# A nanobody interface on a Trametes cubensis DRBM domain-containing protein

The starting design is a 123-residue nanobody (VHH) modelled against a DRBM domain-containing protein from Trametes cubensis, whose sequence here may represent a single domain.

Target sequence: MWGYLPQLNQWGGTALNWETERVGGKDHIPIFKAIPVYHGERLEVFAAQGESKKAAKENAAALMAQSGHC

Starting nanobody: QVQLQESGGGLVQAGGSLRLSCTASGRDFRVVAMGWFRQAPGKEREFVATVDWRLGITDYADSVKGRFTISRDNAKNTVYLQMNSLKPEDTAVYYCAAVVLDLGGDGRLKEYWGQGTQVTVSS

Here is the predicted structure of the unmutated complex.
């Protein structure tokens, strides 16, 4: 059950954006990185990786949400 | 305004240990999370470990799991990285980063970085 991304997007609205990029892996096993950008501030402490852009964002959202600020 | 000050880097033989420290100081802020990153010559900066301030939940890069331990002292706004079983591949400049609430300004999350501390692991 991976519900943090929708919750975080609702909290941040238009102030929350995402930088995503492929950072490794082979074509059949890609690795993506997602960095939350809040009011233009890149929060690399909350960055995370995943096998898709969506998975990376879901993992980063979980890190950011568990901080208790969102 | 927040400043991060790292310490504890140095030269160590393979198999050895080092303990890094990083303290956040300044006025009107609250730490939300801190972490360690590293950059070896000719490579991009990479994530090493993070810890959140509320619950102490940790996360580690796969390359350091079982060898490095991140911990925090909430009252001192300080994060530590205990690095055991060091390998030459761990040689890098290690950077501390913190996400804080800017209580003296707009109340928003801000990210600050230290200047880095060199860790060199000889074979």
């Amino acid at each position: 059950m991976w519900g943090y991304l929708p919750q975080l997007n609702q909290w941040g609205g238009t102030a929350l954006n995402w930088e995503t990029e492929r950072v490794g892996g082979k074509d059949h096993i890609p690795i993506f990185k997602a960095i939350p950008v809040y009011h233009g501030e890149r929060l690399e402490v909350f960055a995370a990786q995943g096998e898709s852009k969506k998975a990376a964002k879901e993992n980063a959202a979980a890190l950011m949400a568990q901080s208790g600020h969102c | 305004q927040v400043q991060l000050q790292e310490s504890g880097g140095g030269l160590v033989q393979a198999g050895g240990s080092l303990r890094l420290s990083c303290t956040a100081s300044g006025r009107d802020f609250r730490v939300v999370a801190m972490g360690w990153f590293r950059q070896a010559p000719g490579k991009e900066r990479e994530f090493v470990a993070t810890v959140d301030w509320r619950l102490g939940i940790t996360d580690y890069a796969d390359s350091v799991k079982g060898r490095f331990t991140i911990s925090r002292d909430n009252a001192k706004n300080t994060v530590y990285l205990q690095m055991n079983s060091l390998k030459p591949e761990d040689t890098a400049v290690y950077y501390c980063a913190a996400v804080v609430l800017d209580l003296g300004g707009d109340g928003r999350l801000k990210e600050y970085w230290g200047q880095g501390t060199q860790v060199t692991v000889s074979s």

Numbering runs sequentially along each chain, not by an antibody scheme. All structures are predicted, and every binding outcome is computed from them rather than measured.

The nanobody sits across the target's Leu43 and the helical residues Glu44, Val45 and Phe46. CDR3 covers this stretch and extends to Tyr38 and His39, CDR1 meets Phe46, and CDR2 reaches Gln66 and Gly68. From the framework, Phe37 and Trp113 lie against target Glu44, and Arg45 forms a salt bridge with it. Each round mutates the best design so far, the incumbent, and is compared with it.

## CDR3 and CDR1 along target residues 38 to 46

In round 1, the predicted consequence of mutating binder Glu111 to Gln is strengthened binding. The glutamate hydrogen-bonds to the target backbone at Glu44 and Val45, but holds its negative charge close to that of Glu44. Glutamine keeps these bonds and the main-chain bond to Glu41, and adds packing against Val45. A neutral amide of similar shape probably preserves the fit while relieving repulsion. This variant becomes the incumbent.

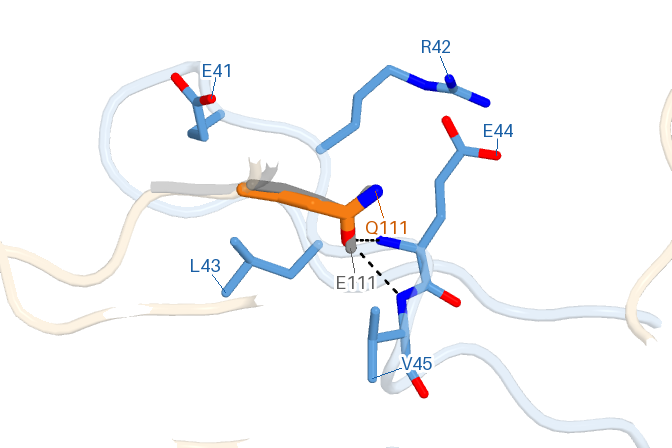
Glu111 to Gln beside target residues Glu41 to Val45, with the old side chain gray, the new one orange and the target blue. In every panel, a dashed line is a polar contact in that particular model; a bond that most other predictions lack is treated as absent in the text.

In round 2, the Ala33 to His variant probably binds the target worse, according to the model. This CDR1 alanine rests on target Phe46, and histidine touches Val45 as well. The added contact does not explain the decline, and the mutation is not kept.

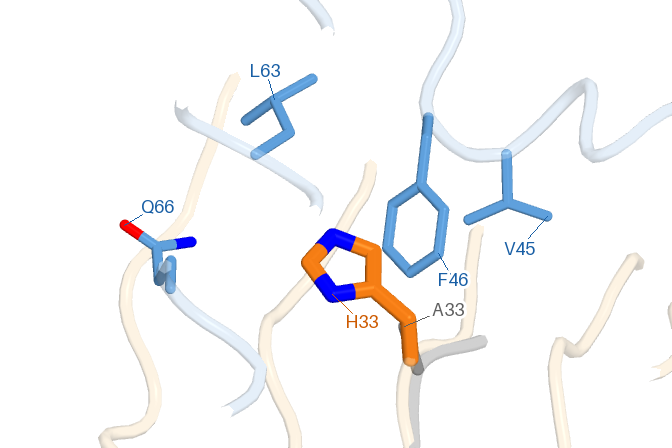
Ala33 to His with target Val45, Phe46, Leu63 and Gln66.

In round 3, with binder Arg108 mutated to Gly, predicted binding weakens. The CDR3 arginine lies against target Tyr38 and His39 and hydrogen-bonds to the latter. Glycine makes no lasting contact, suggesting that this aromatic patch needs a side chain to cover it. Arg108 stays.

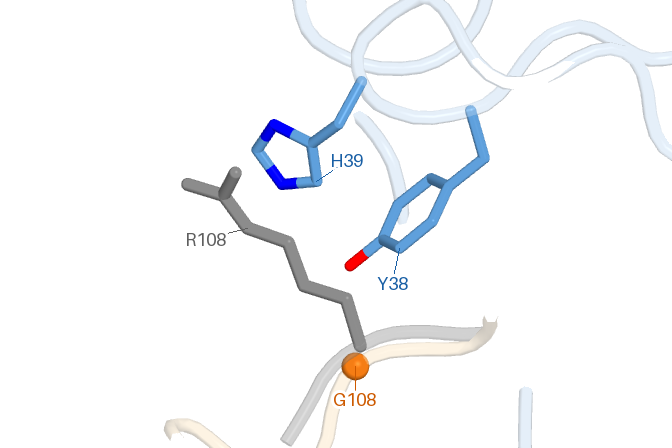
Arg108 to Gly with target Tyr38 and His39.

## CDR2 and the ends of CDR3

In round 4, mutating binder Leu55 to Ala is predicted to preserve binding. The CDR2 leucine only grazes target Gln66, so little seems to be lost when alanine falls out of reach. The incumbent is unchanged.

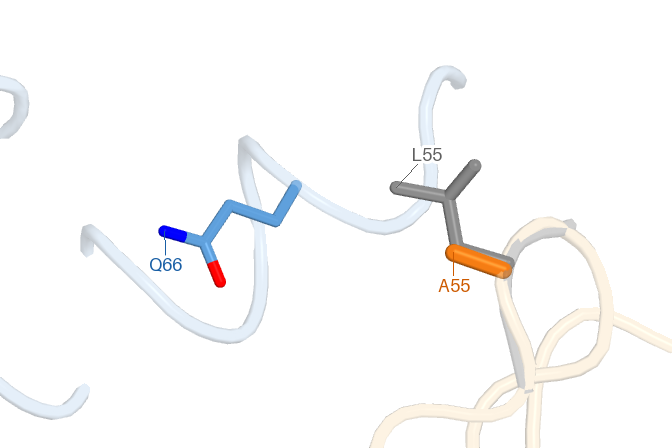
Leu55 to Ala with target Gln66.

In round 5, the variant combining Arg54 to Tyr and Lys110 to Thr is expected to bind far worse. In the incumbent, Arg54 hydrogen-bonds to the backbone of target Gln66 and rests on Ser67 and Gly68, while Lys110 brushes Glu41 and Leu43. The variant yields no reliable model of the complex, and the loss cannot be assigned to either mutation. Both are dropped.

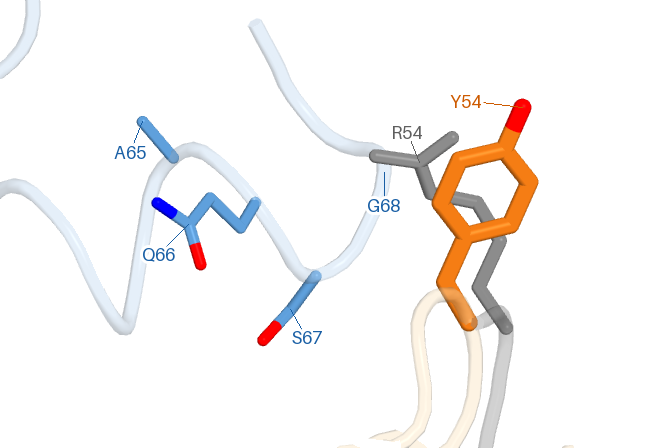
Arg54 to Tyr with target Ala65, Gln66, Ser67 and Gly68.

In round 6, with binder Ala97 mutated to Met, predicted binding weakens sharply. The alanine, at the base of CDR3, just reaches target Val45. The methionine variant cannot be placed with confidence, plausibly because the longer side chain has no room there. Ala97 stays.

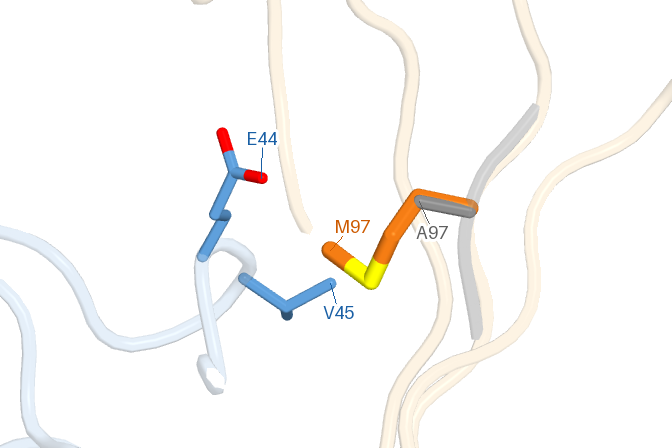
Ala97 to Met, laid onto the earlier design's pose, with target Glu44 and Val45.

In round 7, the computed consequence of mutating binder Arg54 to His is preserved binding. Histidine still rests on target Ser67 and Gly68 but loses the backbone hydrogen bond to Gln66, while binder Asp52 gains contact with Ser67. The bond appears dispensable or compensated. The incumbent stands.

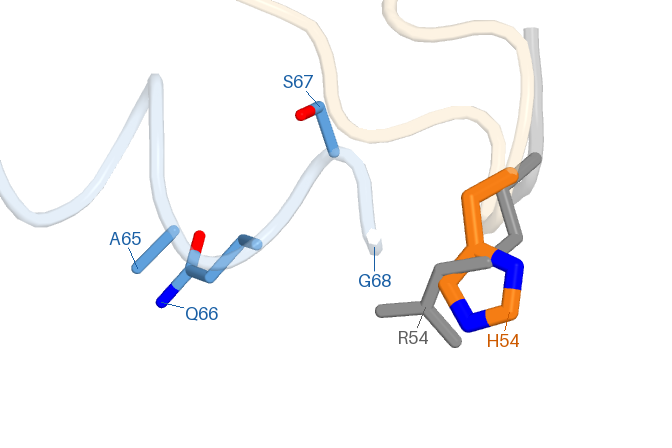
Arg54 to His with target Ala65, Gln66, Ser67 and Gly68.

## The CDR3 face

In round 8, the Arg108 to Tyr variant is predicted to bind about equally well. Tyrosine covers target Tyr38 and His39 without the arginine's hydrogen bond. Taken with the glycine result, this suggests that packing matters more here than charge or hydrogen bonding. Arg108 is retained.

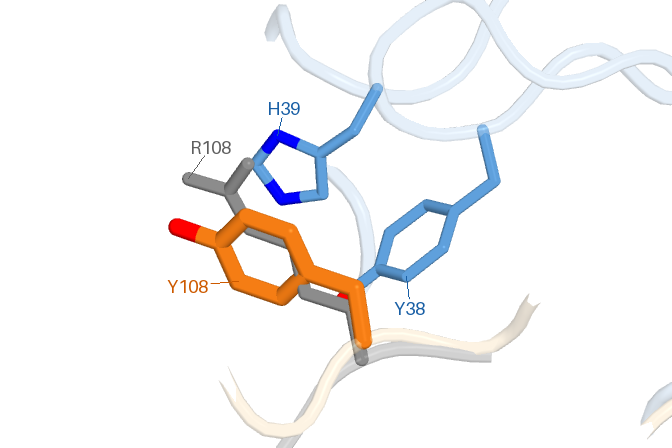
Arg108 to Tyr with target Tyr38 and His39.

In round 9, with binder Leu109 mutated to Gly, modelled binding weakens greatly. The leucine sits against target Leu43, and without it no dependable pose emerges. Glycine removes a hydrophobic contact and may also loosen the loop. Leu109 stays.

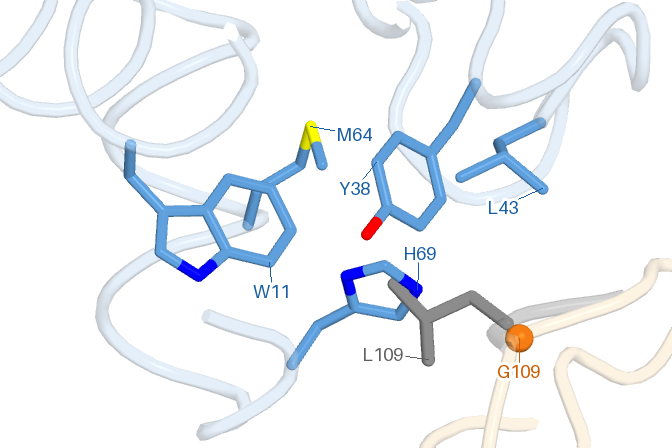
Leu109 to Gly with target Trp11, Tyr38, Leu43, Met64 and His69.

In round 10, the predicted consequence of Ala97 to Arg together with Leu109 to Tyr is much weaker binding. Larger, more polar side chains replace the binder residues facing target Val45 and Leu43, and the complex is no longer confidently modelled. Crowding at position 97 would fit round 6, but neither mutation is isolated. Both are discarded.

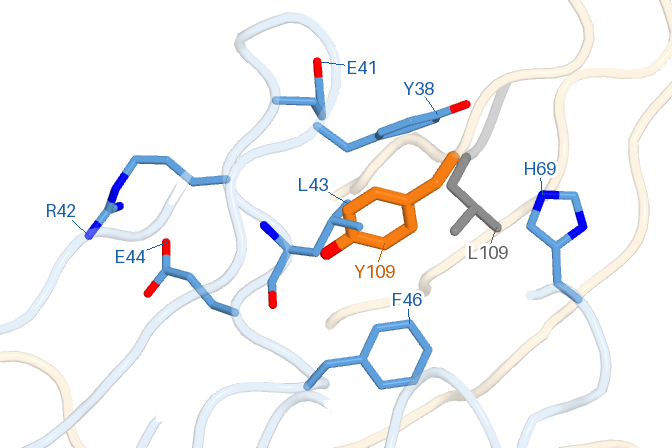
Leu109 to Tyr, laid onto the earlier design's pose, with target Tyr38, Glu41 to Glu44, Phe46 and His69.

In round 11, the Ala97 to Thr variant probably binds worse, by prediction. Threonine touches target Val45 as lightly as alanine does, but binder Phe37 loses its contact with that valine. Even a small branched side chain seems to disturb the neighboring packing, and it is not adopted.

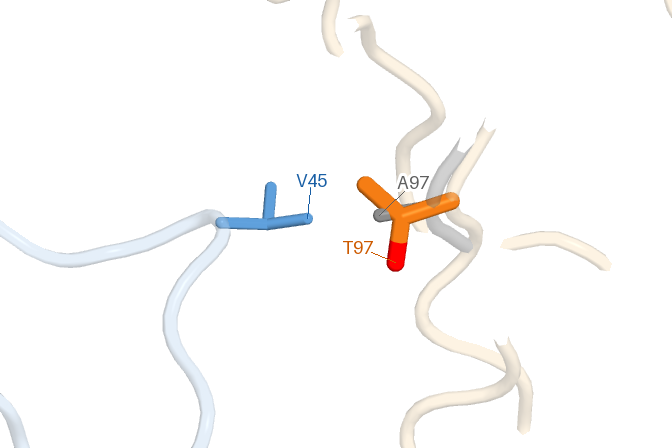
Ala97 to Thr with target Val45.

In round 12, with binder Leu101 mutated to Phe, computed binding weakens. Both side chains lie against target His69, so the contacts offer no explanation. Leu101 stays.

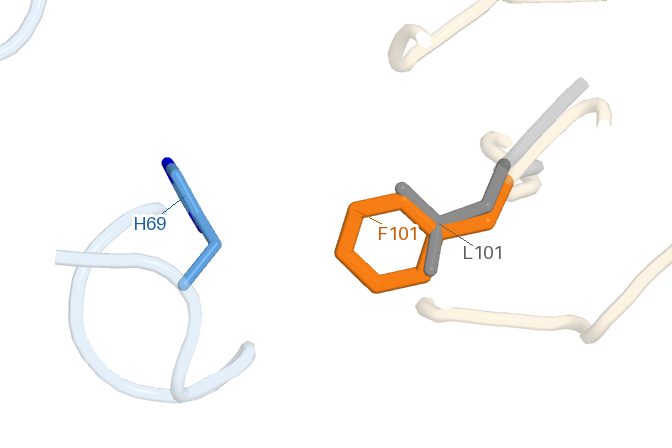
Leu101 to Phe with target His69.

In round 13, mutating binder Lys110 to Arg is expected to preserve binding. Both are long and positive, and both only skim target Glu41 and Leu43. Binder Val99 loses contact with Leu43 at no evident net cost. The incumbent is unchanged.

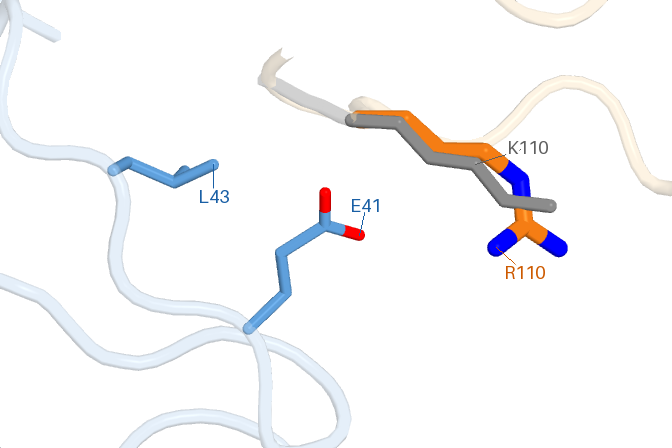
Lys110 to Arg with target Glu41 and Leu43.

## Around target Glu44, Val45 and Phe46

In round 14, the Asp52 to Leu variant is predicted to bind better. The CDR2 aspartate makes only glancing contact with target Gln66 and Ser67. Leucine settles against Phe46, Leu63 and Gln66, although binder Thr50 loses contact with Val45. A nonpolar side chain probably suits this largely hydrophobic surface better than a carboxylate does. This variant becomes the incumbent.

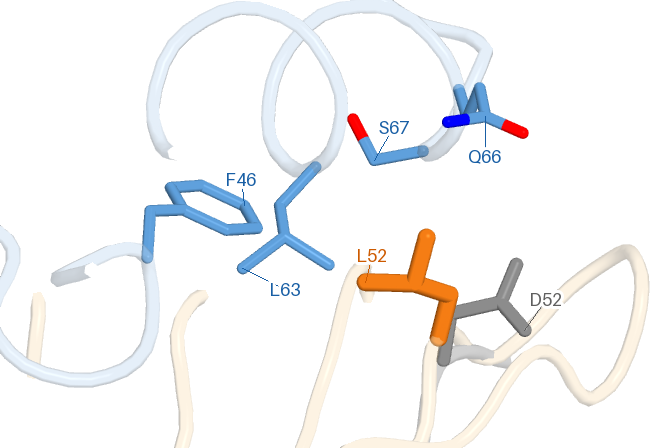
Asp52 to Leu with target Phe46, Leu63, Gln66 and Ser67.

In round 15, with binder Gln111 mutated back to Glu, predicted binding weakens. The hydrogen bonds persist, but packing on target Val45 is lost and the negative charge returns beside Glu44. This mirrors round 1 and supports repulsion as the cause. Gln111 stays.

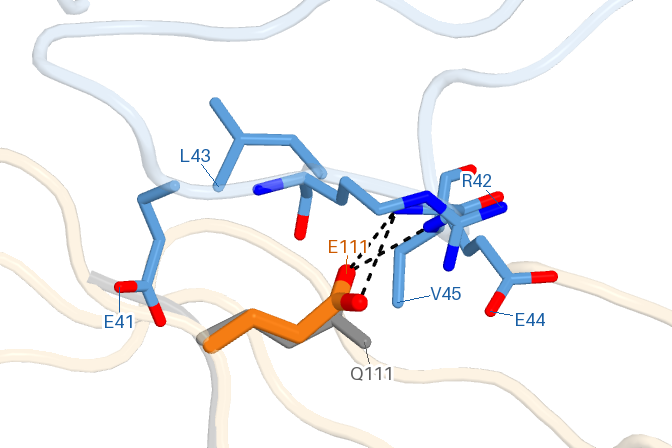
Gln111 to Glu with target residues Glu41 to Val45.

In round 16, the modelled consequence of mutating binder Gln111 to Trp is far weaker binding. No trustworthy pose is found. The bulky ring probably cannot fit where glutamine bonds to the backbone of target Glu44 and Val45, so removing the charge is not enough in itself. The mutation is dropped.

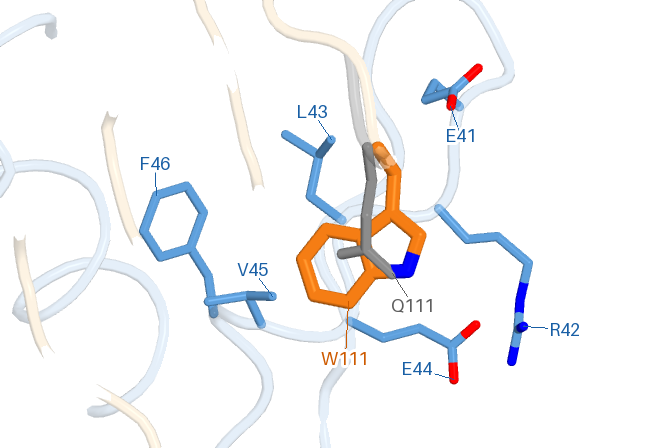
Gln111 to Trp, laid onto the earlier design's pose, with target residues Glu41 to Phe46.

In round 17, the variant combining Ala33 to His and Gly107 to Arg is expected to bind better. His33 again lies on target Val45 and Phe46, and now also hydrogen-bonds to the Val45 backbone. Position 107 has no stable target contact as either glycine or arginine. Elsewhere, binder Val32 gains contact with Phe46, Leu52 gains Ser67 and Arg108 regains its hydrogen bond to His39, while Ile57 leaves Gln66.

His33 alone lowered predicted binding in round 2, before Leu52 was present. The difference could reflect Leu52, an indirect effect of Arg107, or both, so neither new mutation can take sole credit. Both enter the incumbent.

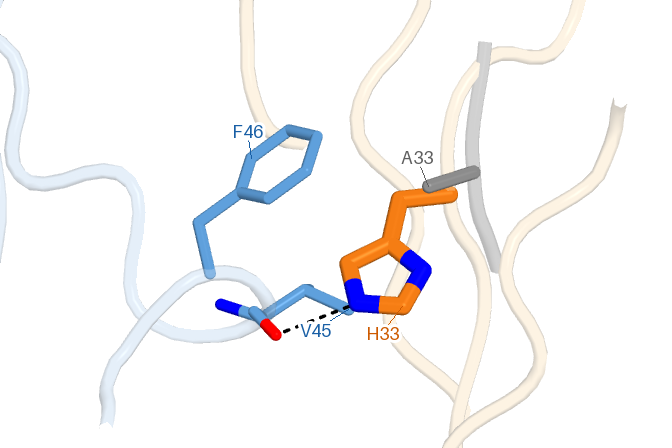
Ala33 to His with target Val45 and Phe46.

## The contacts at target Gln66 and Val45

In round 18, with binder Arg54 mutated to Ser, predicted binding holds steady. Serine keeps the hydrogen bond to the backbone of target Gln66 and gives up the contact with Gly68. As with histidine, the arginine's length and charge appear unnecessary. The incumbent stands.

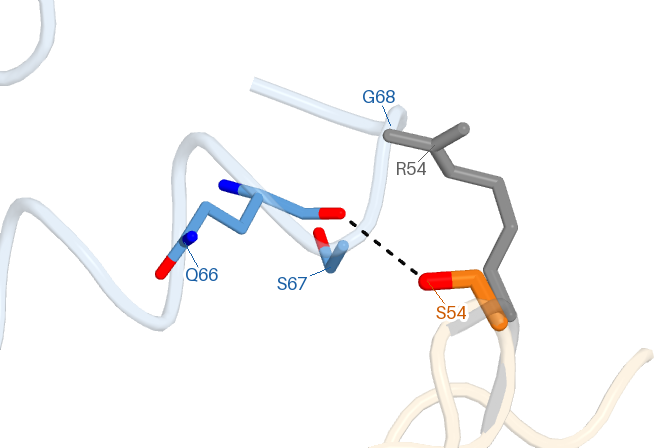
Arg54 to Ser with target Gln66, Ser67 and Gly68.

In round 19, the predicted consequence of mutating binder Ala97 to Tyr is greatly weakened binding. The light contact with target Val45 gives way to a complex that cannot be reliably placed. Every larger residue tried here is consistent with a tight space, and Ala97 stays.

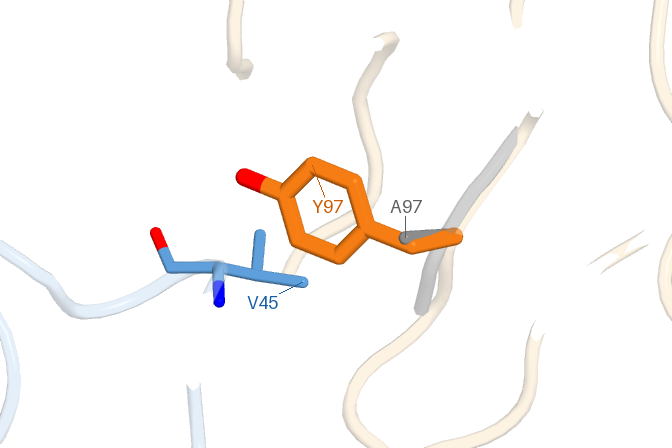
Ala97 to Tyr, laid onto the earlier design's pose, with target Val45.

## The resulting complex

The best design is the round 17 variant, carrying Ala33 to His, Asp52 to Leu, Gly107 to Arg and Glu111 to Gln. It is predicted to bind far better than the starting design, with moderate confidence in the modelled interface.

Final nanobody: QVQLQESGGGLVQAGGSLRLSCTASGRDFRVVHMGWFRQAPGKEREFVATVLWRLGITDYADSVKGRFTISRDNAKNTVYLQMNSLKPEDTAVYYCAAVVLDLGGDRRLKQYWGQGTQVTVSS

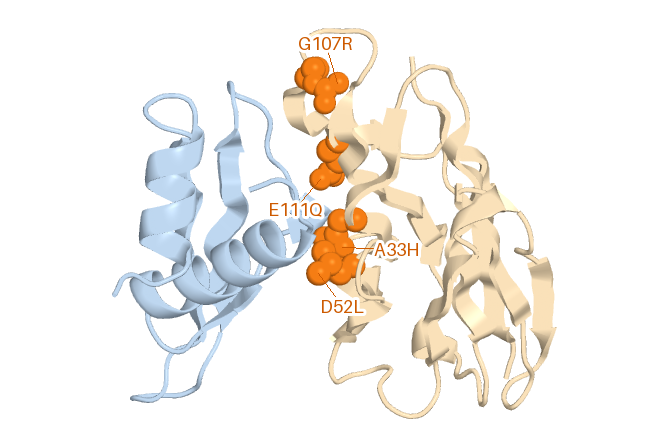
The whole final complex, with the target pale blue, the binder pale orange and the side chains that differ from the start as orange spheres.

## What the target wants from a binder

The predictions favor close nonpolar packing over target Leu43, Val45 and Phe46. Binder Leu109 covers Leu43 and reaches Trp11 and Tyr38, while Leu52 is preferred to aspartate beside Phe46. Val99 and Phe37 contribute further packing, though neither was mutated. At target Glu44, the models favor a neutral, hydrogen-bonding glutamine at binder position 111, with Arg45 supplying the salt bridge.

Target Tyr38 and His39 appear to need a large side chain at binder position 108, either arginine or tyrosine. His33 is favored only in the design that also carries Leu52 and Arg107. The periphery is more permissive, accepting histidine or serine at 54, alanine at 55 and arginine at 110 without predicted gain.

The predictions argue against a negative charge or a bulky ring at 111, glycine at 108 or 109, phenylalanine at 101, and any of the tested enlargements of Ala97.